Side-chain substitutions in a minibinder against a DUF4123 domain-containing protein

The surface covered by the binder was a patchwork of loops, helical segments and a few strand residues, with aromatic and aliphatic side chains lying among acidic and polar ones. It belonged to a DUF4123 domain-containing protein from Pseudomonadota, and the sequence shown may be a single domain of that protein.

Target sequence: MRRFSVLDKNAQMELREKFPDLDKLVAVEDTSEYTYMAVSVFDRWLGHDDALKILSDVSEEEQRERDSKFIKFAENLVSNTEILNFTFRGRWHKALPLFRKFTSYTAKVNYLMCTPHNVDSSQFYKVVLPELEAVYFESWDDTNVFYLRNPEKATQIESWANESGLFCLTR

The binder was a helical miniprotein of 66 residues.

Starting sequence: GIIDRLVKELMRRYGYNSPEFVELAYKFFEEFFRENPEYRKPSKIGMKKAVRYVLRKIREEEEKNQ

Folding the sequences together gives this model.
């Protein structure tokens, strides 16, 4: 059974206008269209020495504890707001985002909460949250990233993060 | 590529912008993917392993210089 179905042409056009520069976000390039906000297990941005120690030596037990916080956070996202996946289609120089909805609640849960991290085909998820005007990326450093079109809509995200034992970090 | 993205993220998130750090990071990422060709295709597991390897190697280099 497929996890995703492609949204219609009108929805694609509307979402492309709502979420400009997704290709730049994926490439870790600068854009002025978004405000950056991290959601992390750490209560501060780690300094040089702390990052070298804390990110390089993590026990399996500690990793499970960190992962459980993001699973709890994802429960709030899944239960309360629309979540869309996207990929890129098109020519080499002008690939456009292609937005897809989840075909079921179970598909959404499996993608965001229950997907095994050690499956050889797994990649960090990248989604958009249209109602919150936000882009949300999973990352490798126990710190996931929001790109916010409207910083005023961050309050609910911050509440869900704090309920889950996560901290919102800005810069 | 993938190494460029990972180095950009390290610089952005942790302020690793000294030329010495950047040079070591590229060296150790290239070493990791040379020695572990199965991870050259992008994956969550491969990227986590690559970053952990690079950070450990840089920490070891800094401890030698103390």
């Amino acid at each position: 059974m497929r996890r995703f179905s492609v949204l219609d042409k009108n929805a694609q056009m509307e979402l492309r206008e709502k979420f400009p520069d997704l290709d730049k976000l994926v490439a870790v390039e600068d854009t002025s269209e978004y405000t950056y906000m991290a959601v992390s297990v750490f209560d501060r941005w780690l300094g040089h020495d702390d990052a070298l120690k804390i990110l390089s030596d993590v026990s399996e037990e500690e990793q499970r504890e960190r992962d459980s916080k993001f699973i709890k956070f994802a429960e709030n996202l899944v239960s309360n707001t629309e979540i869309l996946n996207f990929t890129f289609r098109g020519r080499w120089h002008k690939a456009l985002p292609l937005f897809r909805k989840f075909t079921s609640y179970t598909a959404k849960v499996n993608y965001l909460m229950c997907t095994p991290h050690n499956v050889d085909s797994s990649q960090f998820y990248k989604v958009v949250l249209p109602e919150l005007e936000a882009v949300y990326f999973e990352s490798w450093d126990d710190t996931n990233v929001f790109y916010l079109r409207n910083p005023e809509k961050a309050t609910q995200i911050e509440s869900w993060a704090n309920e889950s034992g996560l901290f919102c970090l800005t810069r | 590529g993938i190494i460029d993205r990972l180095v950009k993220e390290l610089m952005r998130r942790y302020g690793y912008n000294s030329p010495e750090f950047v040079e070591l990071a590229y060296k150790f990422f290239e070493e990791f993917f040379r020695e572990n060709p199965e991870y050259r295709k992008p994956s969550k597991i491969g990227m986590k392993k690559a970053v952990r390897y690079v950070l450990r190697k840089i920490r070891e280099e800094e401890e030698k210089n103390q």

Each step made one or two substitutions in the working design, meaning the best variant up to that point, and was judged against it. All the structures and outcomes came from computational models, and none was measured in an experiment.

Step 1. Y16F, in the loop after the binder's first helix, was predicted to boost binding. The tyrosine had rested against target H48 and hydrogen-bonded to its backbone. Phenylalanine gave up that bond but stayed against H48 and also reached target A51 and L52, suggesting that a wholly nonpolar ring suited this patch better. F16 entered the working design.

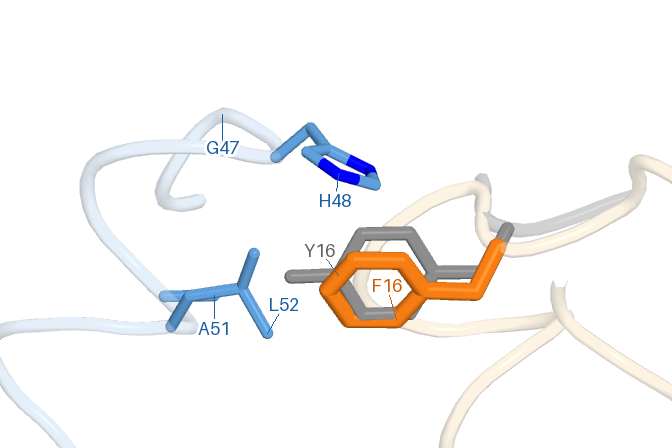
Y16F beside target G47, H48, A51 and L52, with the old side chain in gray, the new one in orange and target residues in blue. Here and below, any dashes link polar atoms that lie close in one sampled model; some don't hold up in repeat predictions, and the text doesn't count them.

Step 2. E62D, in helix 3, left predicted binding about the same and was not kept. Glutamate had hydrogen-bonded to target H48 while lying near the like charge of target D49. The shorter aspartate only grazed target L52, so a lost bond and relief from repulsion may have offset each other.

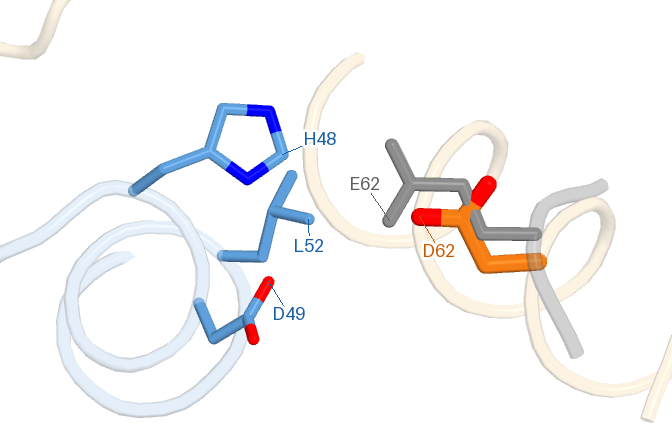
E62D with target H48, D49 and L52.

Step 3. With E9Q, in helix 1, expected affinity was essentially unchanged. Like glutamate, glutamine lay against target V28 and W140 and hydrogen-bonded to the tryptophan, so these interactions apparently did not need a negative charge. The working design retained E9.

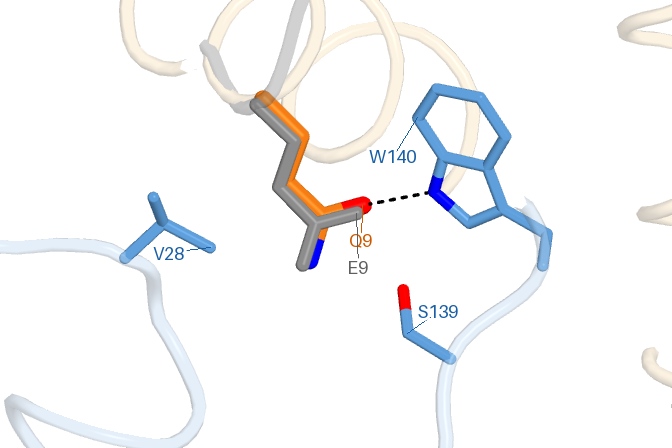
E9Q with target V28, S139 and W140.

Step 4. R12Y+K44Y gave a poorer predicted binder and was set aside. In helix 1, R12 had contacted target V28 and formed a salt bridge with target D30; tyrosine lay against target Y36 and R171 instead. In helix 3, Y44 still touched target P116, F124 and E138 but could not reproduce the lysine's salt bridge to E138. Either lost charge pair could have contributed.

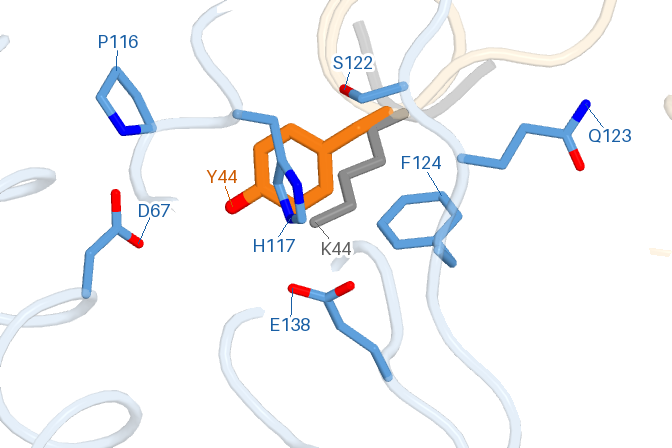
K44Y with target P116, S122, Q123, F124 and E138.

Step 5. I45H, in helix 3, made no appreciable difference to predicted binding and was not adopted. Isoleucine had leaned on target P116, whereas histidine merely brushed target D120. The isoleucine's contact therefore seemed to contribute little.

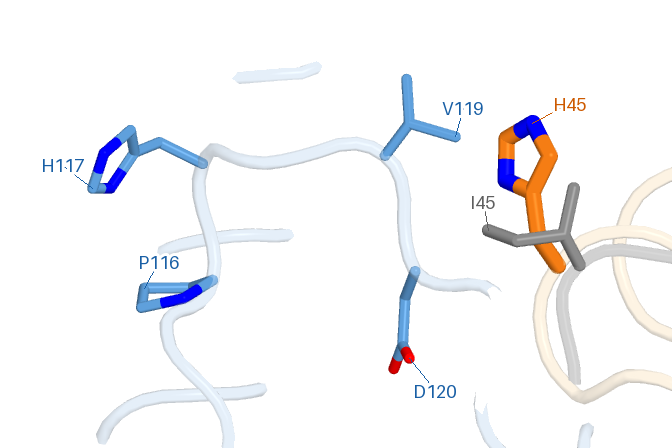
I45H with target P116, H117, V119 and D120.

Step 6. K44Q was expected to reduce affinity. Glutamine preserved the backbone hydrogen bond to target S122 and the contact with target F124, but drew away from target P116 and Q123, and the salt bridge to target E138 became an ordinary hydrogen bond. This single substitution suggested that lysine's charge, its reach or both mattered here, and K44 stayed.

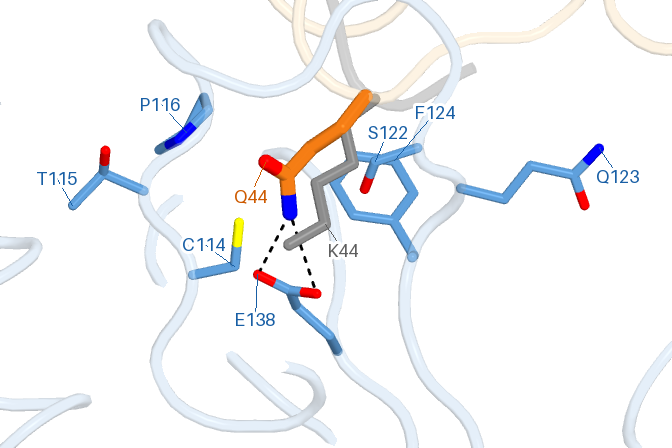
K44Q with target P116, S122, Q123, F124 and E138.

Step 7. R5M+R12Y, both in helix 1, left expected affinity about level and was not carried forward. R5 had rested on target V28, while methionine only skimmed target V26 and V28. Y12 again traded the salt bridge with target D30 for packing against target Y36 and R171, and binder R13 gained a hydrogen bond to Y36. Tolerance of R12Y here made K44Y the likelier cause of the decline in step 4, although neither was tried alone.

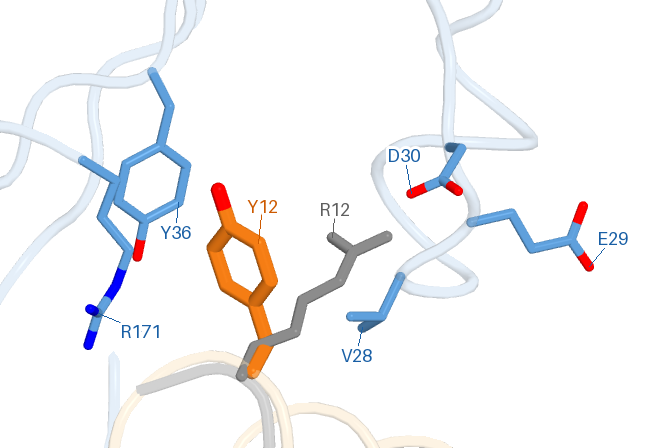
R12Y with target V28, D30, Y36 and R171.

Step 8. F16L+K44L was predicted to diminish binding and was dropped. In the binder's loop, leucine touched target H48 but fell short of A51 and L52, which the ring had reached. L44 found nonpolar contacts, including target F124 and W140, yet lacked the salt bridge to target E138 and the backbone bond to target S122. The cost could not be assigned to either site alone.

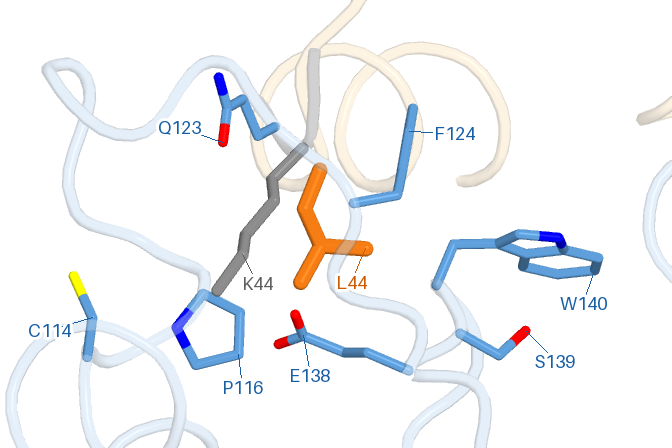
K44L with target P116, F124, E138, S139 and W140.

Step 9. F21D, in helix 2, produced a better predicted binder. Phenylalanine had made no lasting contact with the target, whereas aspartate hydrogen-bonded to target H48. That histidine lost its bond to binder E62, binder F16 slipped off target A51, and binder R13 lost its bond to the backbone of target T143. A well-placed carboxylate beside the histidine plausibly outweighed these losses, and D21 joined F16 in the working design.

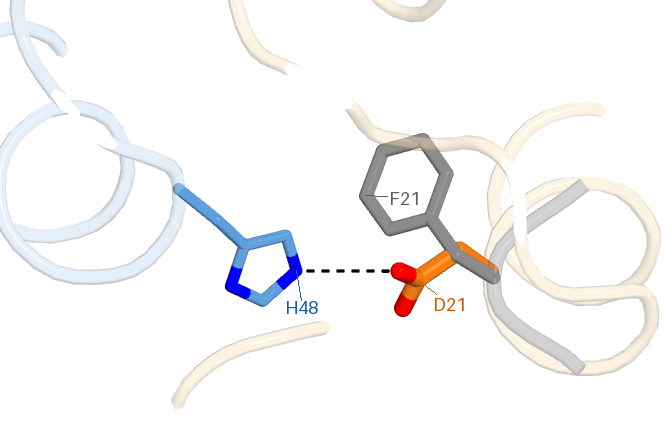
F21D with target H48.

Step 10. G15S, in the loop after helix 1, was expected to reduce affinity, so glycine remained. Both residues made only glancing contact with target H48, leaving no local explanation. Farther off, binder R5 changed partners and binder E9 lost its hold on target W140. Glycine permits backbone angles that other residues resist, so serine may have strained the loop and shifted the helix.

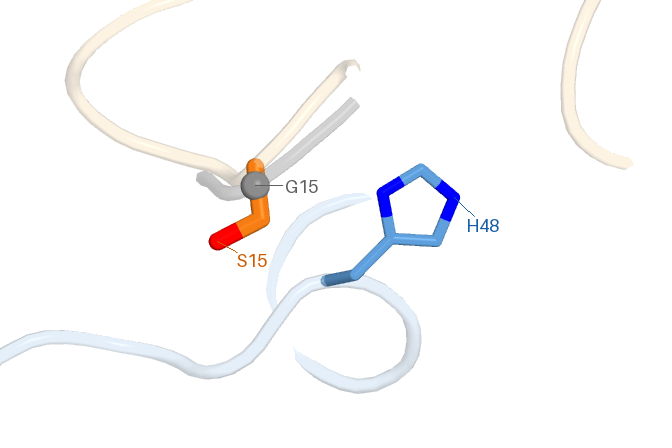
G15S with target H48.

Step 11. K48Q+R59E, both in helix 3, made a poorer predicted binder and was rejected. Q48 stayed against target W140 but lost the lysine's salt bridge to target D67 and its contact with target F124. E59 still touched target L52, without the arginine's hydrogen bonds to that residue's backbone and to target S56. Both substitutions also made the binder more negative, probably a disadvantage against this acidic surface.

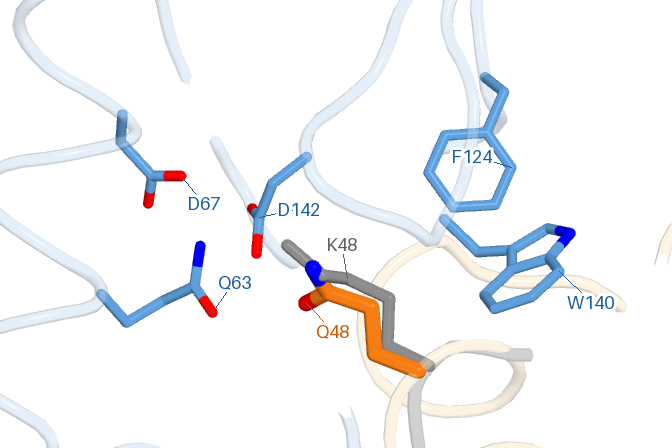
K48Q with target Q63, D67, F124, W140 and D142.

Step 12. R5D+K44W was predicted to diminish binding, and the working design stood. D5 kept the contact with target V28 but not with A27. W44 lay against target P116 and F124 and offered target E138 a hydrogen bond in place of a salt bridge, while binder E9 lost its bond to target W140. The result fitted a preference for lysine at position 44, though R5D may have shared the cost.

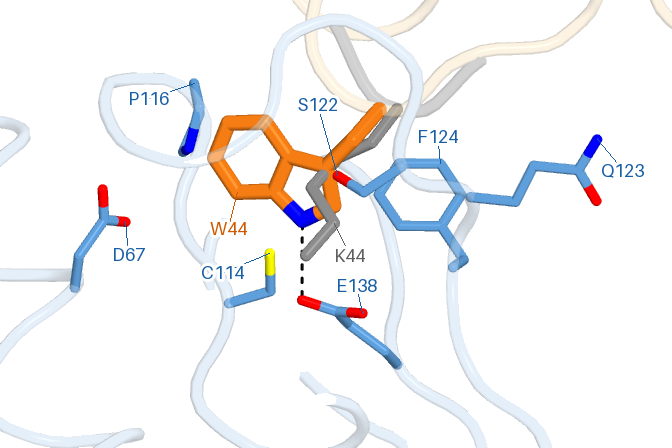
K44W with target P116, S122, F124 and E138.

Step 13. For K8M+M47Y, expected affinity fell, and neither substitution was kept. In helix 1, K8 had hydrogen-bonded to the backbone of target A27 and lain along V28; methionine scarcely reached either. In helix 3, Y47 met target F124 as M47 had. Binder R5 and L6 also lost packing contacts, so the visible losses were in helix 1, but their cause was not isolated.

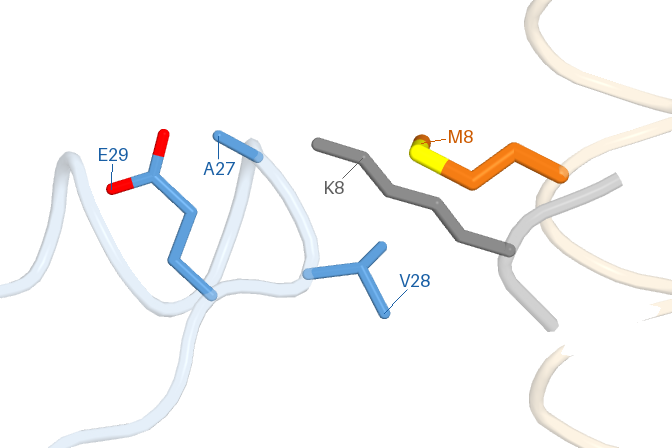
K8M with target A27, V28 and E29.

Step 14. Y14N, at the end of helix 1, yielded a poorer predicted binder. Tyrosine had nestled among target L46, A51, L55, W140 and D141 and hydrogen-bonded to D141. Asparagine made hydrogen bonds with the target backbone at L46 and H48, but of the ring's packing partners it retained only A51. New polar bonds apparently could not replace a well-fitted aromatic side chain, and Y14 stayed.

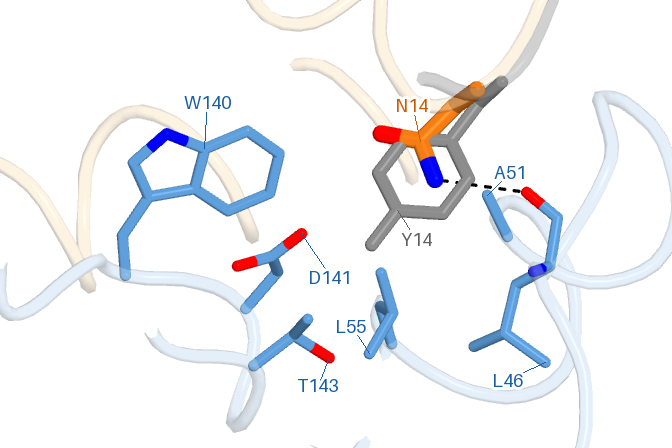
Y14N with target L46, A51, L55, W140 and D141.

Step 15. L10V, in helix 1, was predicted to diminish binding sharply and was discarded. Both side chains touched target W140, so the direct contacts did not explain the size of the drop. Elsewhere, binder R5 came off target A27 and V28, and binder R13 came off target W45. Valine is shorter, β-branched and less favorable in helices, and it may have altered how the helix sat on the target.

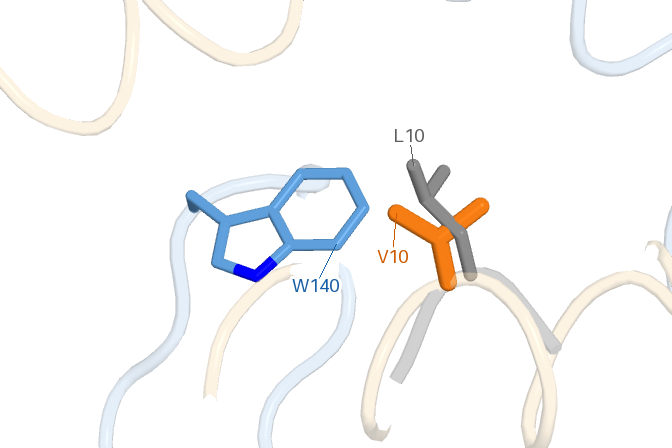
L10V with target W140.

Step 16. F16D gave a far poorer predicted binder, so the phenylalanine was retained. Its ring had covered target H48 and L52, whereas aspartate found no stable partner, and contacts along helix 1 were rearranged as well. Read alongside step 1, this suggested that the loop position needed a large nonpolar side chain to reach the target helix.

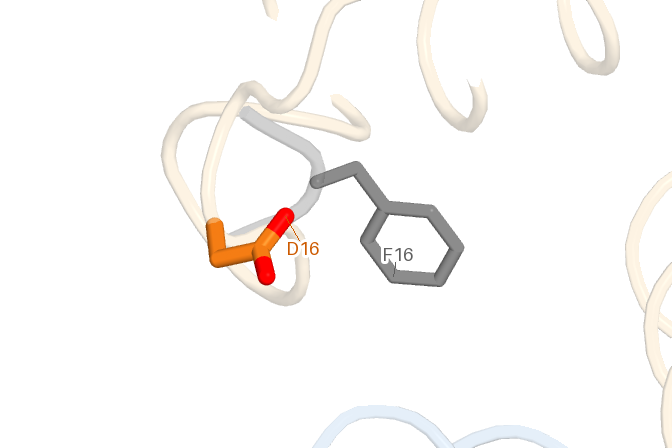
F16D, with the old binder superimposed on the new pose.

Step 17. E9G+V51I was expected to reduce affinity and was not taken up. Glycine lost the glutamate's contacts with target V28 and W140, including the hydrogen bond that glutamine had preserved in step 3, and may also have loosened helix 1. In helix 3, I51 touched target W140 as valine had. The contacts pointed toward E9G, although a cost from the bulkier isoleucine could not be excluded.

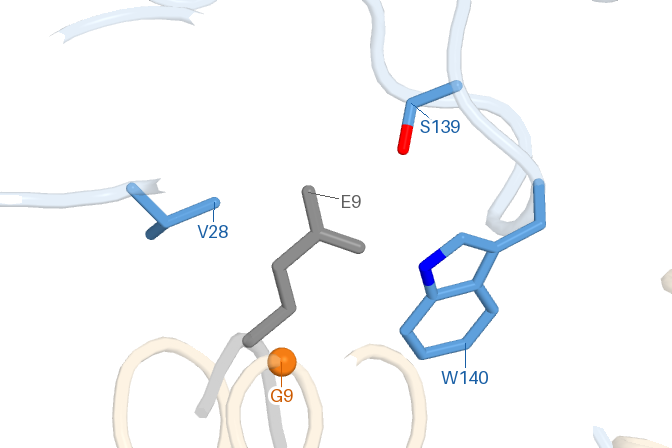
E9G with target V28, S139 and W140.

Step 18. After E62H, predicted binding was much as before. Histidine removed the negative charge near target D49 but made only faint contact with target H48 and L52. As with aspartate in step 2, easing that repulsion did not seem sufficient, and the working design was unchanged.

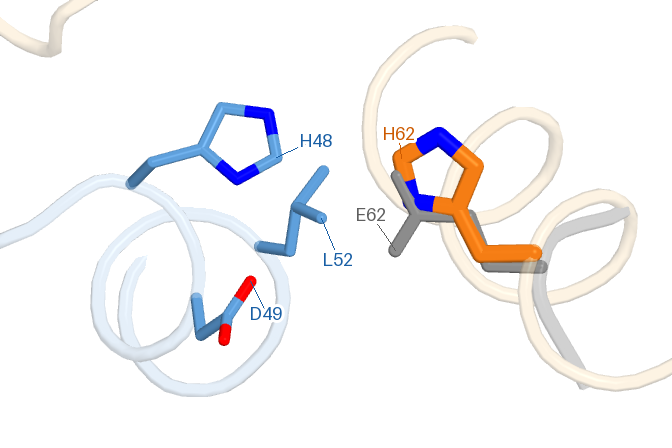
E62H with target H48, D49 and L52.

Step 19. R13K+E62Y was expected to enhance affinity, and both substitutions were kept. In helix 1, lysine preserved the arginine's contact with target W45, hydrogen bond to target S139 and salt bridge with target D141, and restored the bond to the backbone of target T143. Y62 replaced the charge near target D49 with a ring lying against target H48 and L52. Binder R12 also gained contacts with target Y36 and Y147, while binder L6 and E9 lost packing against target W140. Either substitution, or both, could have supplied the gain.

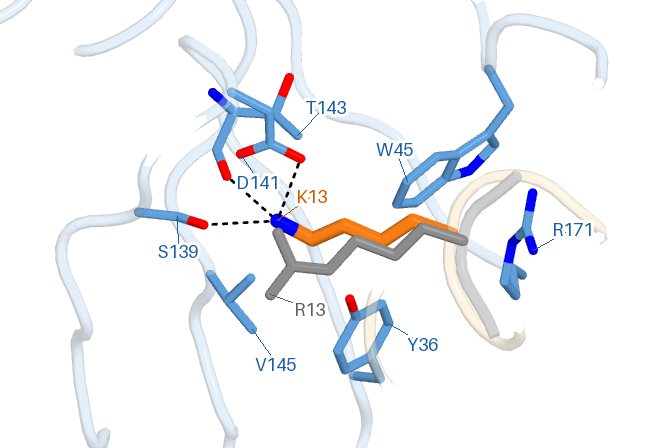
R13K with target W45, S139, D141 and T143.

The best design of the series carried R13K+Y16F+F21D+E62Y. It was a far better predicted binder than the starting design, and its interface was modelled with confidence.

Final sequence: GIIDRLVKELMRKYGFNSPEDVELAYKFFEEFFRENPEYRKPSKIGMKKAVRYVLRKIREEYEKNQ

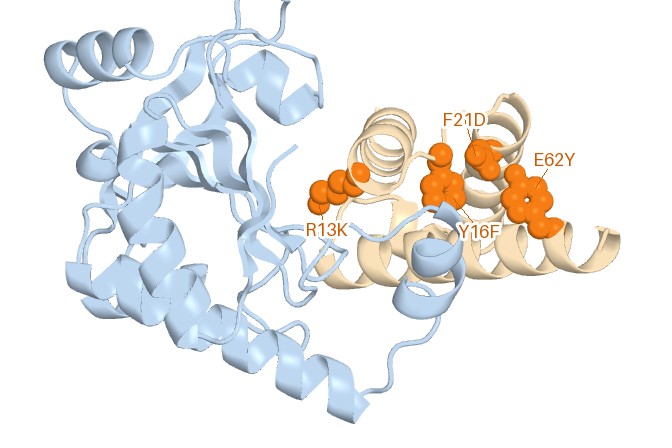
The final complex, with the target in pale blue, the binder in pale orange and side chains that differ from the start as orange spheres.

Overall, the predictions favored a nonpolar center bordered by well-matched polar groups. Binder L10, Y14, K48 and V51 surrounded target W140, with leucine strongly preferred to valine at position 10 and tyrosine preferred to asparagine at 14. Around target H48 and L52, the models favored a nonpolar aromatic ring at binder position 16 and a hydrogen-bonding aspartate at 21. Tyrosine at 62 covered the same patch, although its benefit was seen only together with lysine at 13.

Toward the target's acidic groups, the favored design presented long, positive side chains: binder R12 to target D30, K13 to target D141, K44 to target E138 and R59 to target D57. The evidence was clearest for K44, since every variant lacking it was a poorer predicted binder, whereas R12 could be exchanged in one setting. Binder position 9 accepted either glutamate or glutamine as a partner for target W140, and position 45 tolerated histidine. The predictions argued against shrinking the side chains at binder positions 10, 14 and 16, placing an acid at 16, putting serine in place of the loop glycine at 15, and stripping positive charge from the target-facing side of helix 3.